Researcher: The target is a bacterial surface antigen (D15) domain-containing protein from Triticeae, possibly just one domain of it: MVIAAVVCHSGSRGVNLSRLSLGVEINEPTTSKWTSGTSVKFEHIRPVNNDGRSIARDHEGFPLTCSGNLHDNMIILKQESGYADVKDNSFLRVNFQMEQGLPLVPKSLTFNRVKCAVSKGIKLGPTFLVTSLTGGSIVGDMAPYQAFAIGGLGSVRGYGEGAVGSGRLCLIGNCEYTVPLAKNLEGSLFMDCGSDLGSARHVPGNPALRQGKPGFGVGFGYGVHFNTDIGQIRVDYAMNAFSRKTFYFSINTGGAGS

The starting binder is a nanobody: QVQLVESGGGLVQAGGTLKLSCAASGSLQNFDIVAWYRQAPGKQRELVASINIDGKIYYADSVKGRFTISKDNAENTLYLRMNSLKPEDTAVYYCKAIDNFFDDPKDYWGQGTQVTVSS

The two are predicted to dock like this:
């Protein structure tokens, strides 16, 4: 049993979020291929302006919270499971997350949020191919900041954060092929795609922040990855279906690859 | 929460061999990365060797050719075989496991085991 308290701030352009989290996590006994964990968290979320003052509506009068107040409260039962089957020339990884907003206090958000990701890796001689499929769904109460943003690094490269879409649903596919070029140096080719499955119209708040996006996006490109003592340095060059070109620079301190 | 317990440290003469073990309380193959780190007195903790879930292995330049990392998924144990030990290898050795779970990566550390190489 692990007890933790976390306070963090996050933001997107124009509106920042102040998020206070307090919770308890219990990790279940595992099998050789499965891990799982359950947590209960209280979250207090306040949209804030650049001065740090709480705001409930944007400059056009649209709500930023589900409650209509300056904050949203949530009591979340969170369940996380991981499956991995690793073989000499391949692996299969399945990750599952469910968050249940519980109606335990007045004005707390009641919702169900699910994410599932499946990754398959295959060694092809000296090269390696990883394919991934990620799905997400949220039903029930929802604030605009809870939408699944599609686009950007880790989602669909070649697009900005959320530029493909933001919805109650998401489906994202990734494919990456890596080739050893030299000692500690890898080249990669990749293709990413994603869709909000037409769910952006069901997200509350300012429709201008969600309308006008394509709702489906494809990005592709190549990269160079250099392994160092501090982690893998990655430079990716991506192009989307509208010929927009984007460079990504990142350091993956968890080690080489992914 | 996964627990990592290191063992196999001790005092050894220069040029000697030592094998470290890290027993995991959970499934070792569920981690995206498993690794050995070390911290010498007065220095920053540094990566020694790692294994990714895809089987890729990395060694720091200072230990390449002398150290071998391996894991046994059936026994949920990570190993570090250290050959040709030098006094510069004296440090506390830590086991680390990383689970990149969606937007909530989870890092686990062991308590460390002391390795001392005498000249």

How does it sit?

Modeller: The structures and effects on binding discussed here are all computed, not measured. Numbering runs sequentially along each chain, without an antibody scheme.

In the binder's CDR1 loop, Q29 and N30 hydrogen-bond to target backbone, and D32 forms a salt bridge with target R93. CDR2 rests I53 against target V86 and F91 and pairs K56 with target E186. CDR3 lays F101 and F102 across the target strands around N95.

Researcher: What happens in the trial of Q29Y, N52F and N100Q, one in each loop?

Modeller: Predicted affinity decreases sharply. Binder Q29 originally bonds to the backbone of target S32 and V86, and N52 to that of target A256, while N100 only grazes the target. Bulky rings may disrupt those bonds, but the variant has no reliable pose to confirm it.

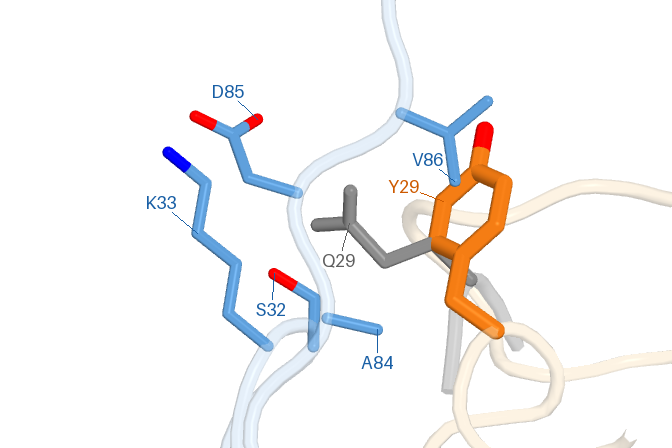
Q29Y near target S32, A84 and V86, with the old side chain gray, the new one orange and target residues blue. In every panel, a dashed line is a polar contact in that particular model; the text counts only contacts that most of the models share.

Researcher: And D99G, F101K and D104I in CDR3?

Modeller: There is a large decrease in predicted affinity. The substitutions remove the acids paired with target R93 and K78, and put a charge where a ring lies against target E80, N95 and Q97. Any of these could matter, and the new contacts cannot be modelled with confidence.

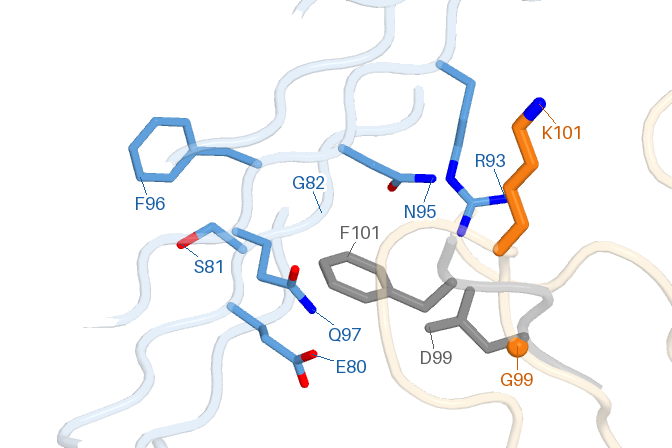
F101K and D99G overlaid on the earlier pose, near target E80, R93 and N95.

Researcher: What about D32E, Y58W and F101L?

Modeller: Predicted affinity decreases steeply, and the pose is uncertain. Glutamate lengthens the side chain paired with target R93, tryptophan lacks the tyrosine hydroxyl available to target D229, and leucine replaces the ring against target N95. Keeping each residue's chemical class may not preserve its fit.

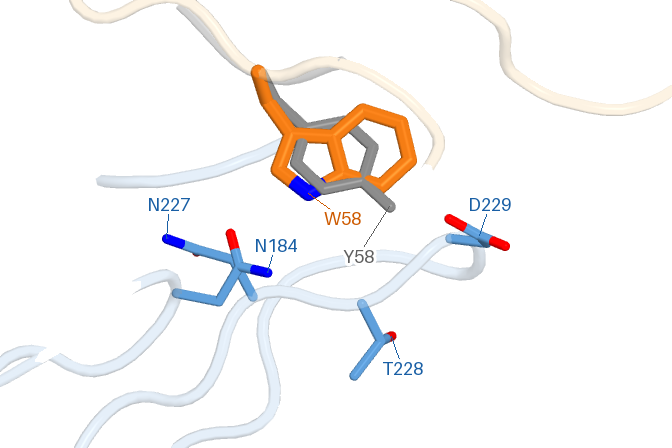
Y58W overlaid on the earlier pose, beside target N227 and D229.

Researcher: How do I53Q and I98L fare?

Modeller: They greatly decrease predicted affinity. Binder I53 starts against target V86 and F91, and I98 against target G254. A polar amide plausibly suits that first, hydrophobic patch poorly, though no dependable pose emerges and the two effects cannot be separated.

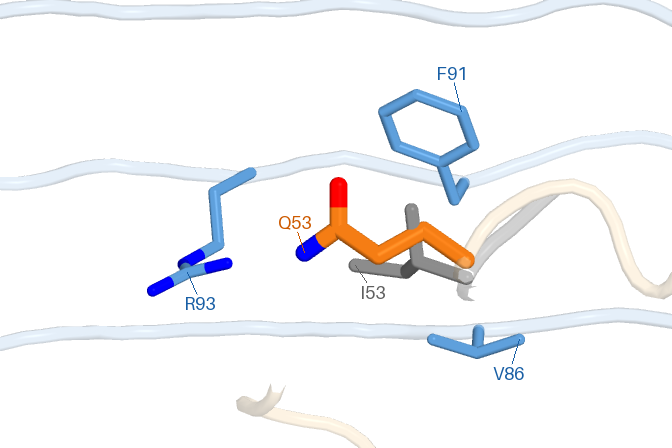
I53Q overlaid on the earlier pose, near target V86, F91 and R93.

Researcher: What comes of N30Q in CDR1 and D54T in CDR2?

Modeller: Predicted affinity increases greatly, making this the incumbent, the best design so far and the base for further substitutions. Binder Q30 keeps contact with target T35 and R93 but loses the backbone bonds to K33 and A84. T54 stays against target F128 and leaves F91. Elsewhere, binder Y37 and N52 gain bonds to the backbone of target G254 and G257. Removing a charge beside aromatic rings may help, but neither substitution is tested alone.

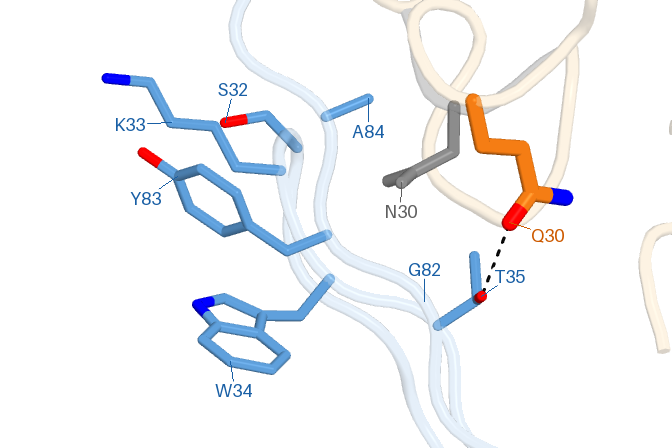
N30Q among target K33, T35 and A84.

Researcher: What do I98H, F101I and P105D do in CDR3?

Modeller: Against the new incumbent, predicted affinity decreases sharply. Beforehand, I98 touches target G254, F101 covers target E80, N95 and Q97, and P105 has no stable partner. The variant cannot be placed reliably, so contacts leave the cause open.

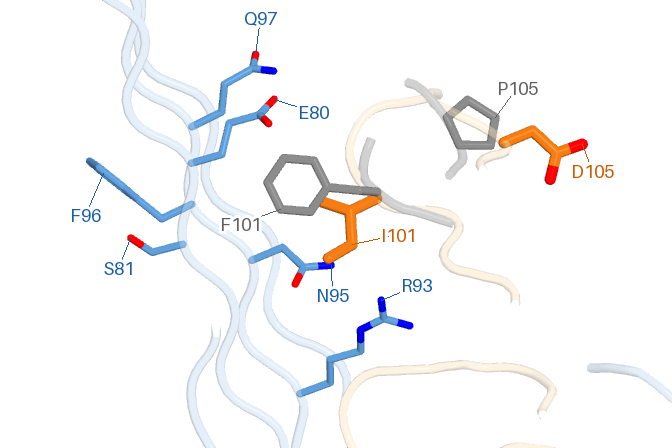
F101I and P105D overlaid on the earlier pose, with target E80, N95 and Q97.

Researcher: And I53L, I98V and D103S?

Modeller: A large decrease in predicted affinity follows. L53 still meets target F91, but the shorter V98 hardly reaches target G254, and binder Y37 loses its bond there. S103 gives up a marginal contact with target K115. A looser hold around G254 may contribute.

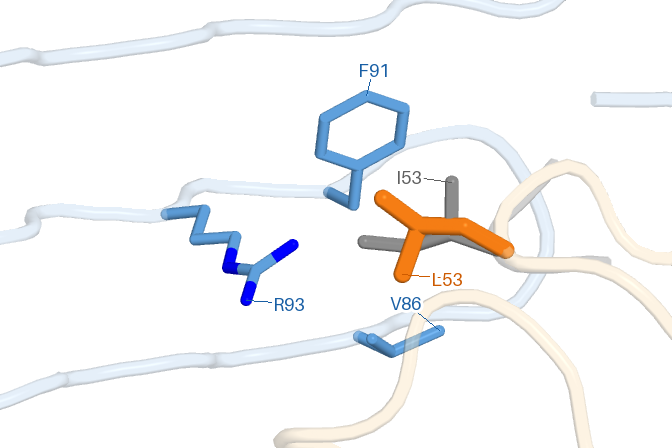
I53L beside target V86, F91 and R93.

Researcher: How about I33T, N52K and P105D?

Modeller: Predicted affinity increases, and all three enter the incumbent. In CDR2, K52 trades bonds to the backbone of target A256 and G257 for a salt bridge with E186. In CDR1, T33 loses isoleucine's contact with target G254, while D105, like the proline, has no steady partner. The new charge pair is a plausible contributor.

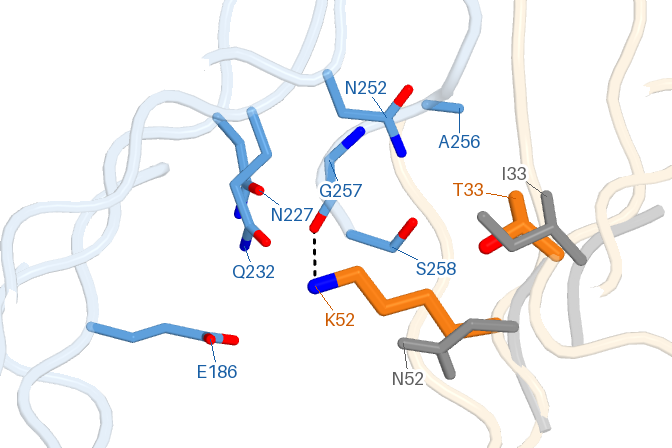
N52K and I33T with target E186, A256 and G257.

Researcher: What is the result of F101I with D104E?

Modeller: The pair increases predicted affinity and is carried forward. In the incumbent going in, F101 lies against target R93, N95 and A117 through S119; I101 keeps only the first two. Neither acid at 104 has a steady contact here. Binder Q30, T33 and K96 gain contacts with target T35, G254 and T253 respectively, so the benefit may lie in how the whole binder settles.

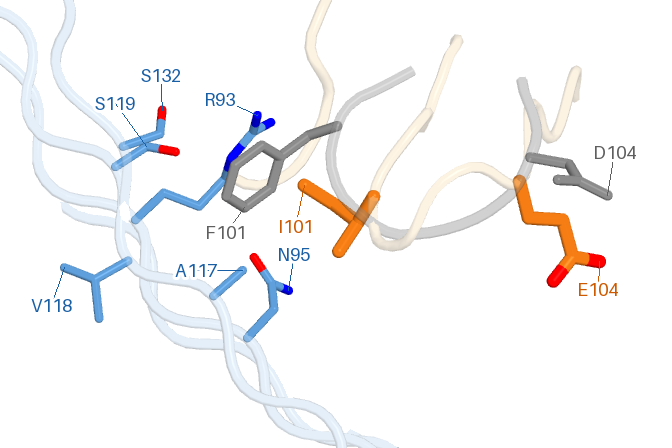
F101I and D104E with target R93, N95 and A117.

Researcher: What about Q29L and Q30Y in CDR1?

Modeller: Predicted affinity decreases greatly. L29 still lies against target A84 and V86, but its hydrocarbon side chain cannot make glutamine's bonds to the backbone of S32 and V86. Y30 keeps a bond to target N95 while losing one to the Y83 backbone. These losses may outweigh the contacts CDR3 gains.

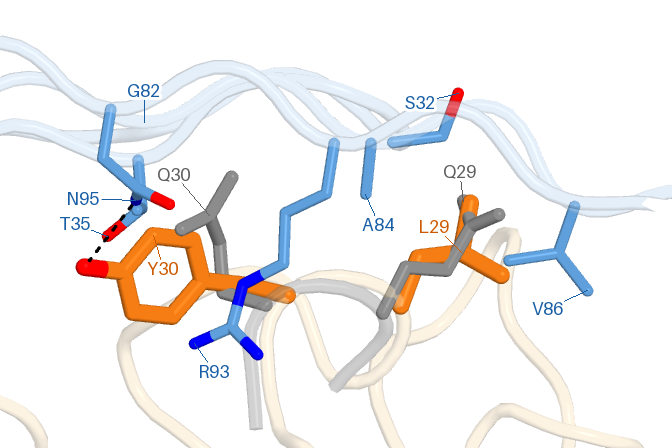
Q30Y and Q29L among target S32, T35, V86 and N95.

Researcher: And L28I, I98H and D99T?

Modeller: This trial increases predicted affinity and becomes the incumbent. Position 28 stays out of steady contact, H98 rests on target G254 as isoleucine does, and T99 brushes target R93, with which D99 by now has no stable pairing. Binder L47, K52 and Y58 gain contacts along target A256 to S258, though nothing clearly explains the gain. The incumbent now holds I98H, F101I and P105D, which fare badly together in an earlier trial, so their effect seems to depend on the surrounding sequence.

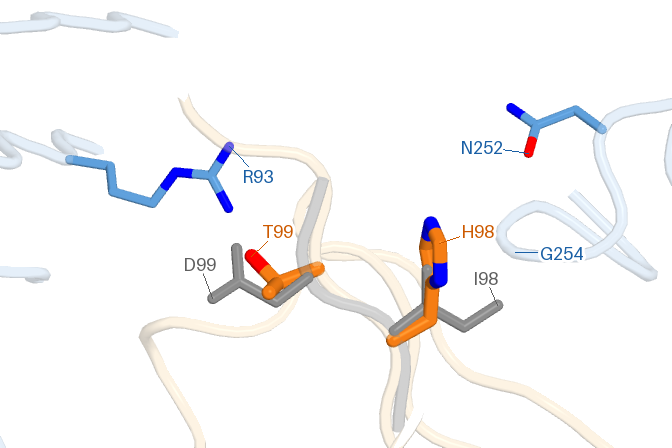
I98H and D99T near target R93, N252 and G254.

Researcher: What follows from S27K, K56R and E104Q?

Modeller: Predicted affinity decreases steeply. K27 exchanges a backbone bond at target S32 for one at T31, and Q104 loses the salt bridge that E104 now makes with target K115. R56 keeps the pairing with target E186 and adds backbone bonds nearby. However, the pose shifts and binder Q29 loses both its original hydrogen bonds, which may cost more than arginine adds.

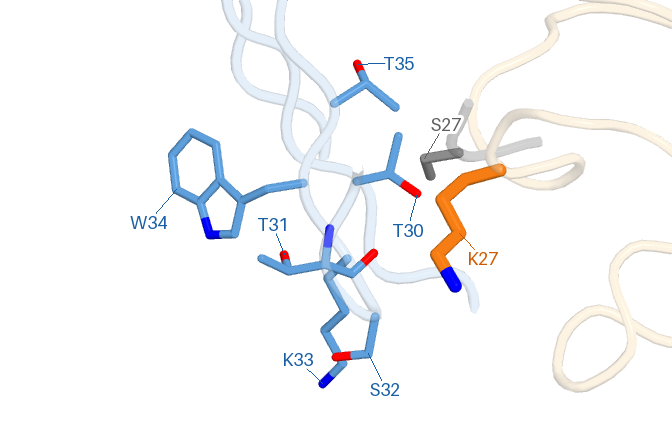
S27K beside target T31, S32 and T35.

Researcher: How do S50N and Y58D in CDR2 compare?

Modeller: Predicted affinity is essentially unchanged, and the incumbent stays. N50 loses serine's bond to the backbone of target A256. D58 only skims target N227, giving up tyrosine's packing and its bond to target D229. Those contacts appear dispensable here, unless the two substitutions offset each other.

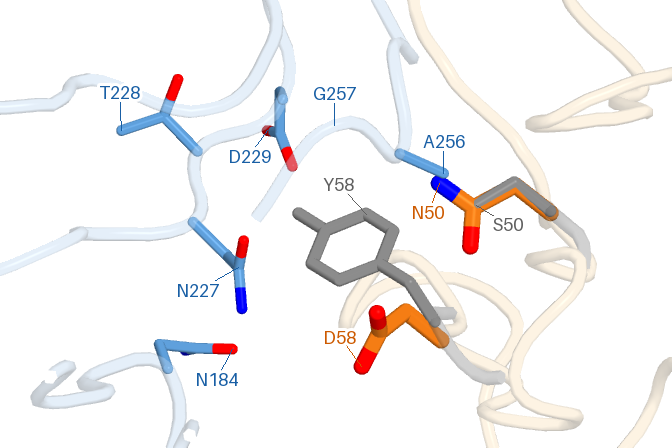
Y58D and S50N near target N227, D229 and A256.

Researcher: And S27P with I53L?

Modeller: Together they decrease predicted affinity. Proline nestles against the target loop around S32 but cannot donate serine's hydrogen bond. L53 touches only target F91, whereas I53 also reaches V86 and R93. Binder Q30 loses bonds to target Y83 and N95 too, so either loop could be responsible.

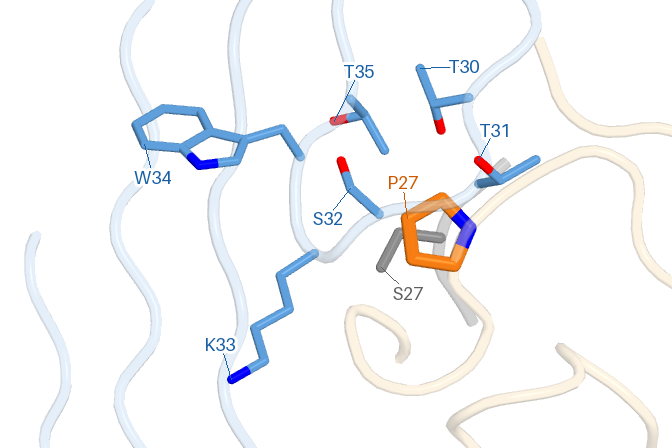
S27P alongside target T30, S32, K33 and T35.

Researcher: What happens with I53F, I57H and I101Y?

Modeller: The decrease in predicted affinity is large. F53 keeps target F91 and R93 but loses V86, and position 57 has no steady partner either way. Y101 leaves target R93, reaching E80 and the backbone of S81 and F96. Binder Q30 loses contacts with target Y83 and R93, suggesting that the bigger side chains disturb how CDR1 sits.

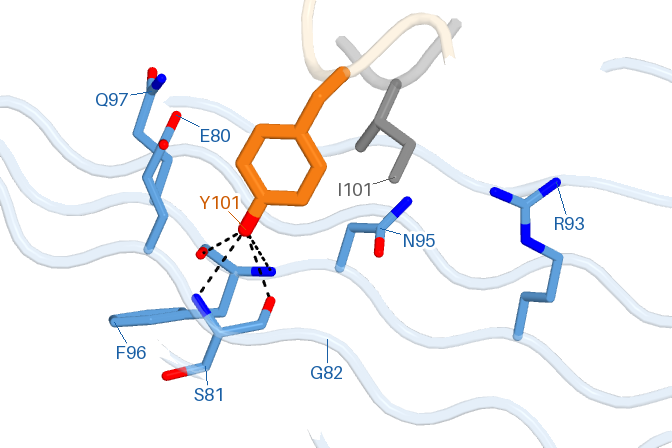
I101Y among target E80, S81, N95 and F96.

Researcher: What about S27K, T33R and F102I?

Modeller: Predicted affinity decreases. K27 touches target S32 without serine's hydrogen bond, and R33 bonds to target Q232 and T253 in place of G254. F102 spans target N95 to Q97 and K115 to A117, whereas I102 reaches just N95 and K115. A broad ring probably covers these strands better, although its effect is not isolated.

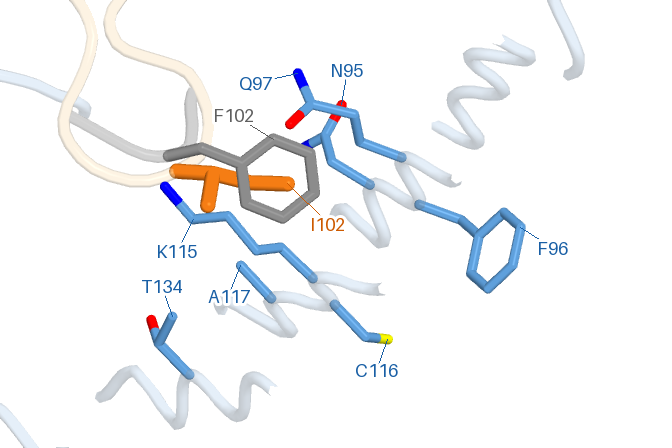
F102I with target N95, Q97, K115 and A117.

Researcher: And I53V with T54F?

Modeller: These substitutions decrease predicted affinity. F54 extends beyond target F128 to neighbours including F91 and K123, but V53 loses target V86 and F91 and scarcely reaches R93. Binder D32 also loses its salt bridge with R93. The added packing apparently fails to compensate.

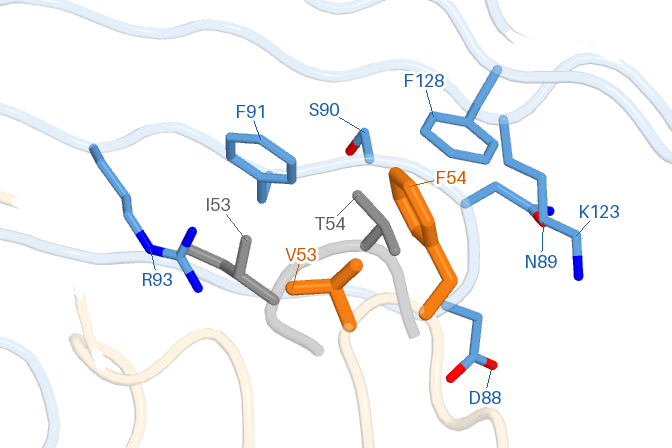
T54F and I53V near target F91, R93, K123 and F128.

Researcher: Which design is best overall?

Modeller: It is the incumbent carrying L28I, N30Q, I33T, N52K, D54T, I98H, D99T, F101I, D104E and P105D. Its modelled interface is confident, and its predicted affinity is greatly increased over the start: QVQLVESGGGLVQAGGTLKLSCAASGSIQQFDTVAWYRQAPGKQRELVASIKITGKIYYADSVKGRFTISKDNAENTLYLRMNSLKPEDTAVYYCKAHTNIFDEDKDYWGQGTQVTVSS

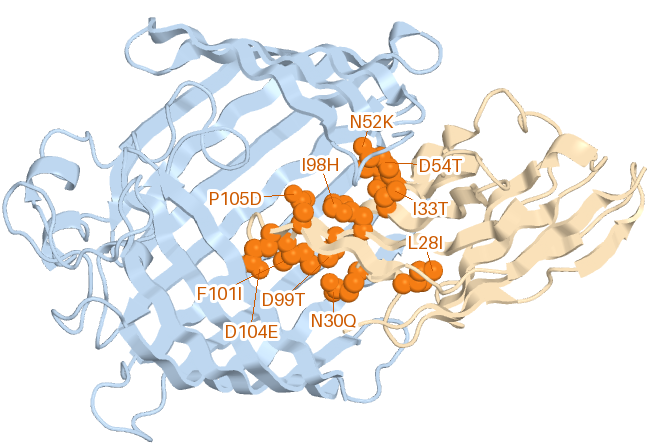
The final complex, with the target pale blue, the binder pale orange and side chains that differ from the start as orange spheres.

Researcher: What does this target want from a binder?

Modeller: The predictions favor hydrogen-bonding side chains in CDR1: S27, Q29 and Q30 engage target backbone at S32, V86 and Y83, while acidic D32 pairs with target R93. For packing, they favor I53 against target V86 and F91, neutral T54 beside target F128, I101 against target R93 and N95, and aromatic F102 across the adjoining strands. Binder K56 and E104 supply opposite charges for target E186 and K115, and polar T33, K52 and H98 meet the target's tail at G254 and S258.

They disfavor swapping the CDR1 glutamines for hydrophobic or aromatic residues, and every trial replacing I53 lowers predicted affinity. Extra local contacts tend not to pay when CDR1 loses its hold. Since the substitutions all come in groups, each preference remains an inference that may change with the surrounding sequence.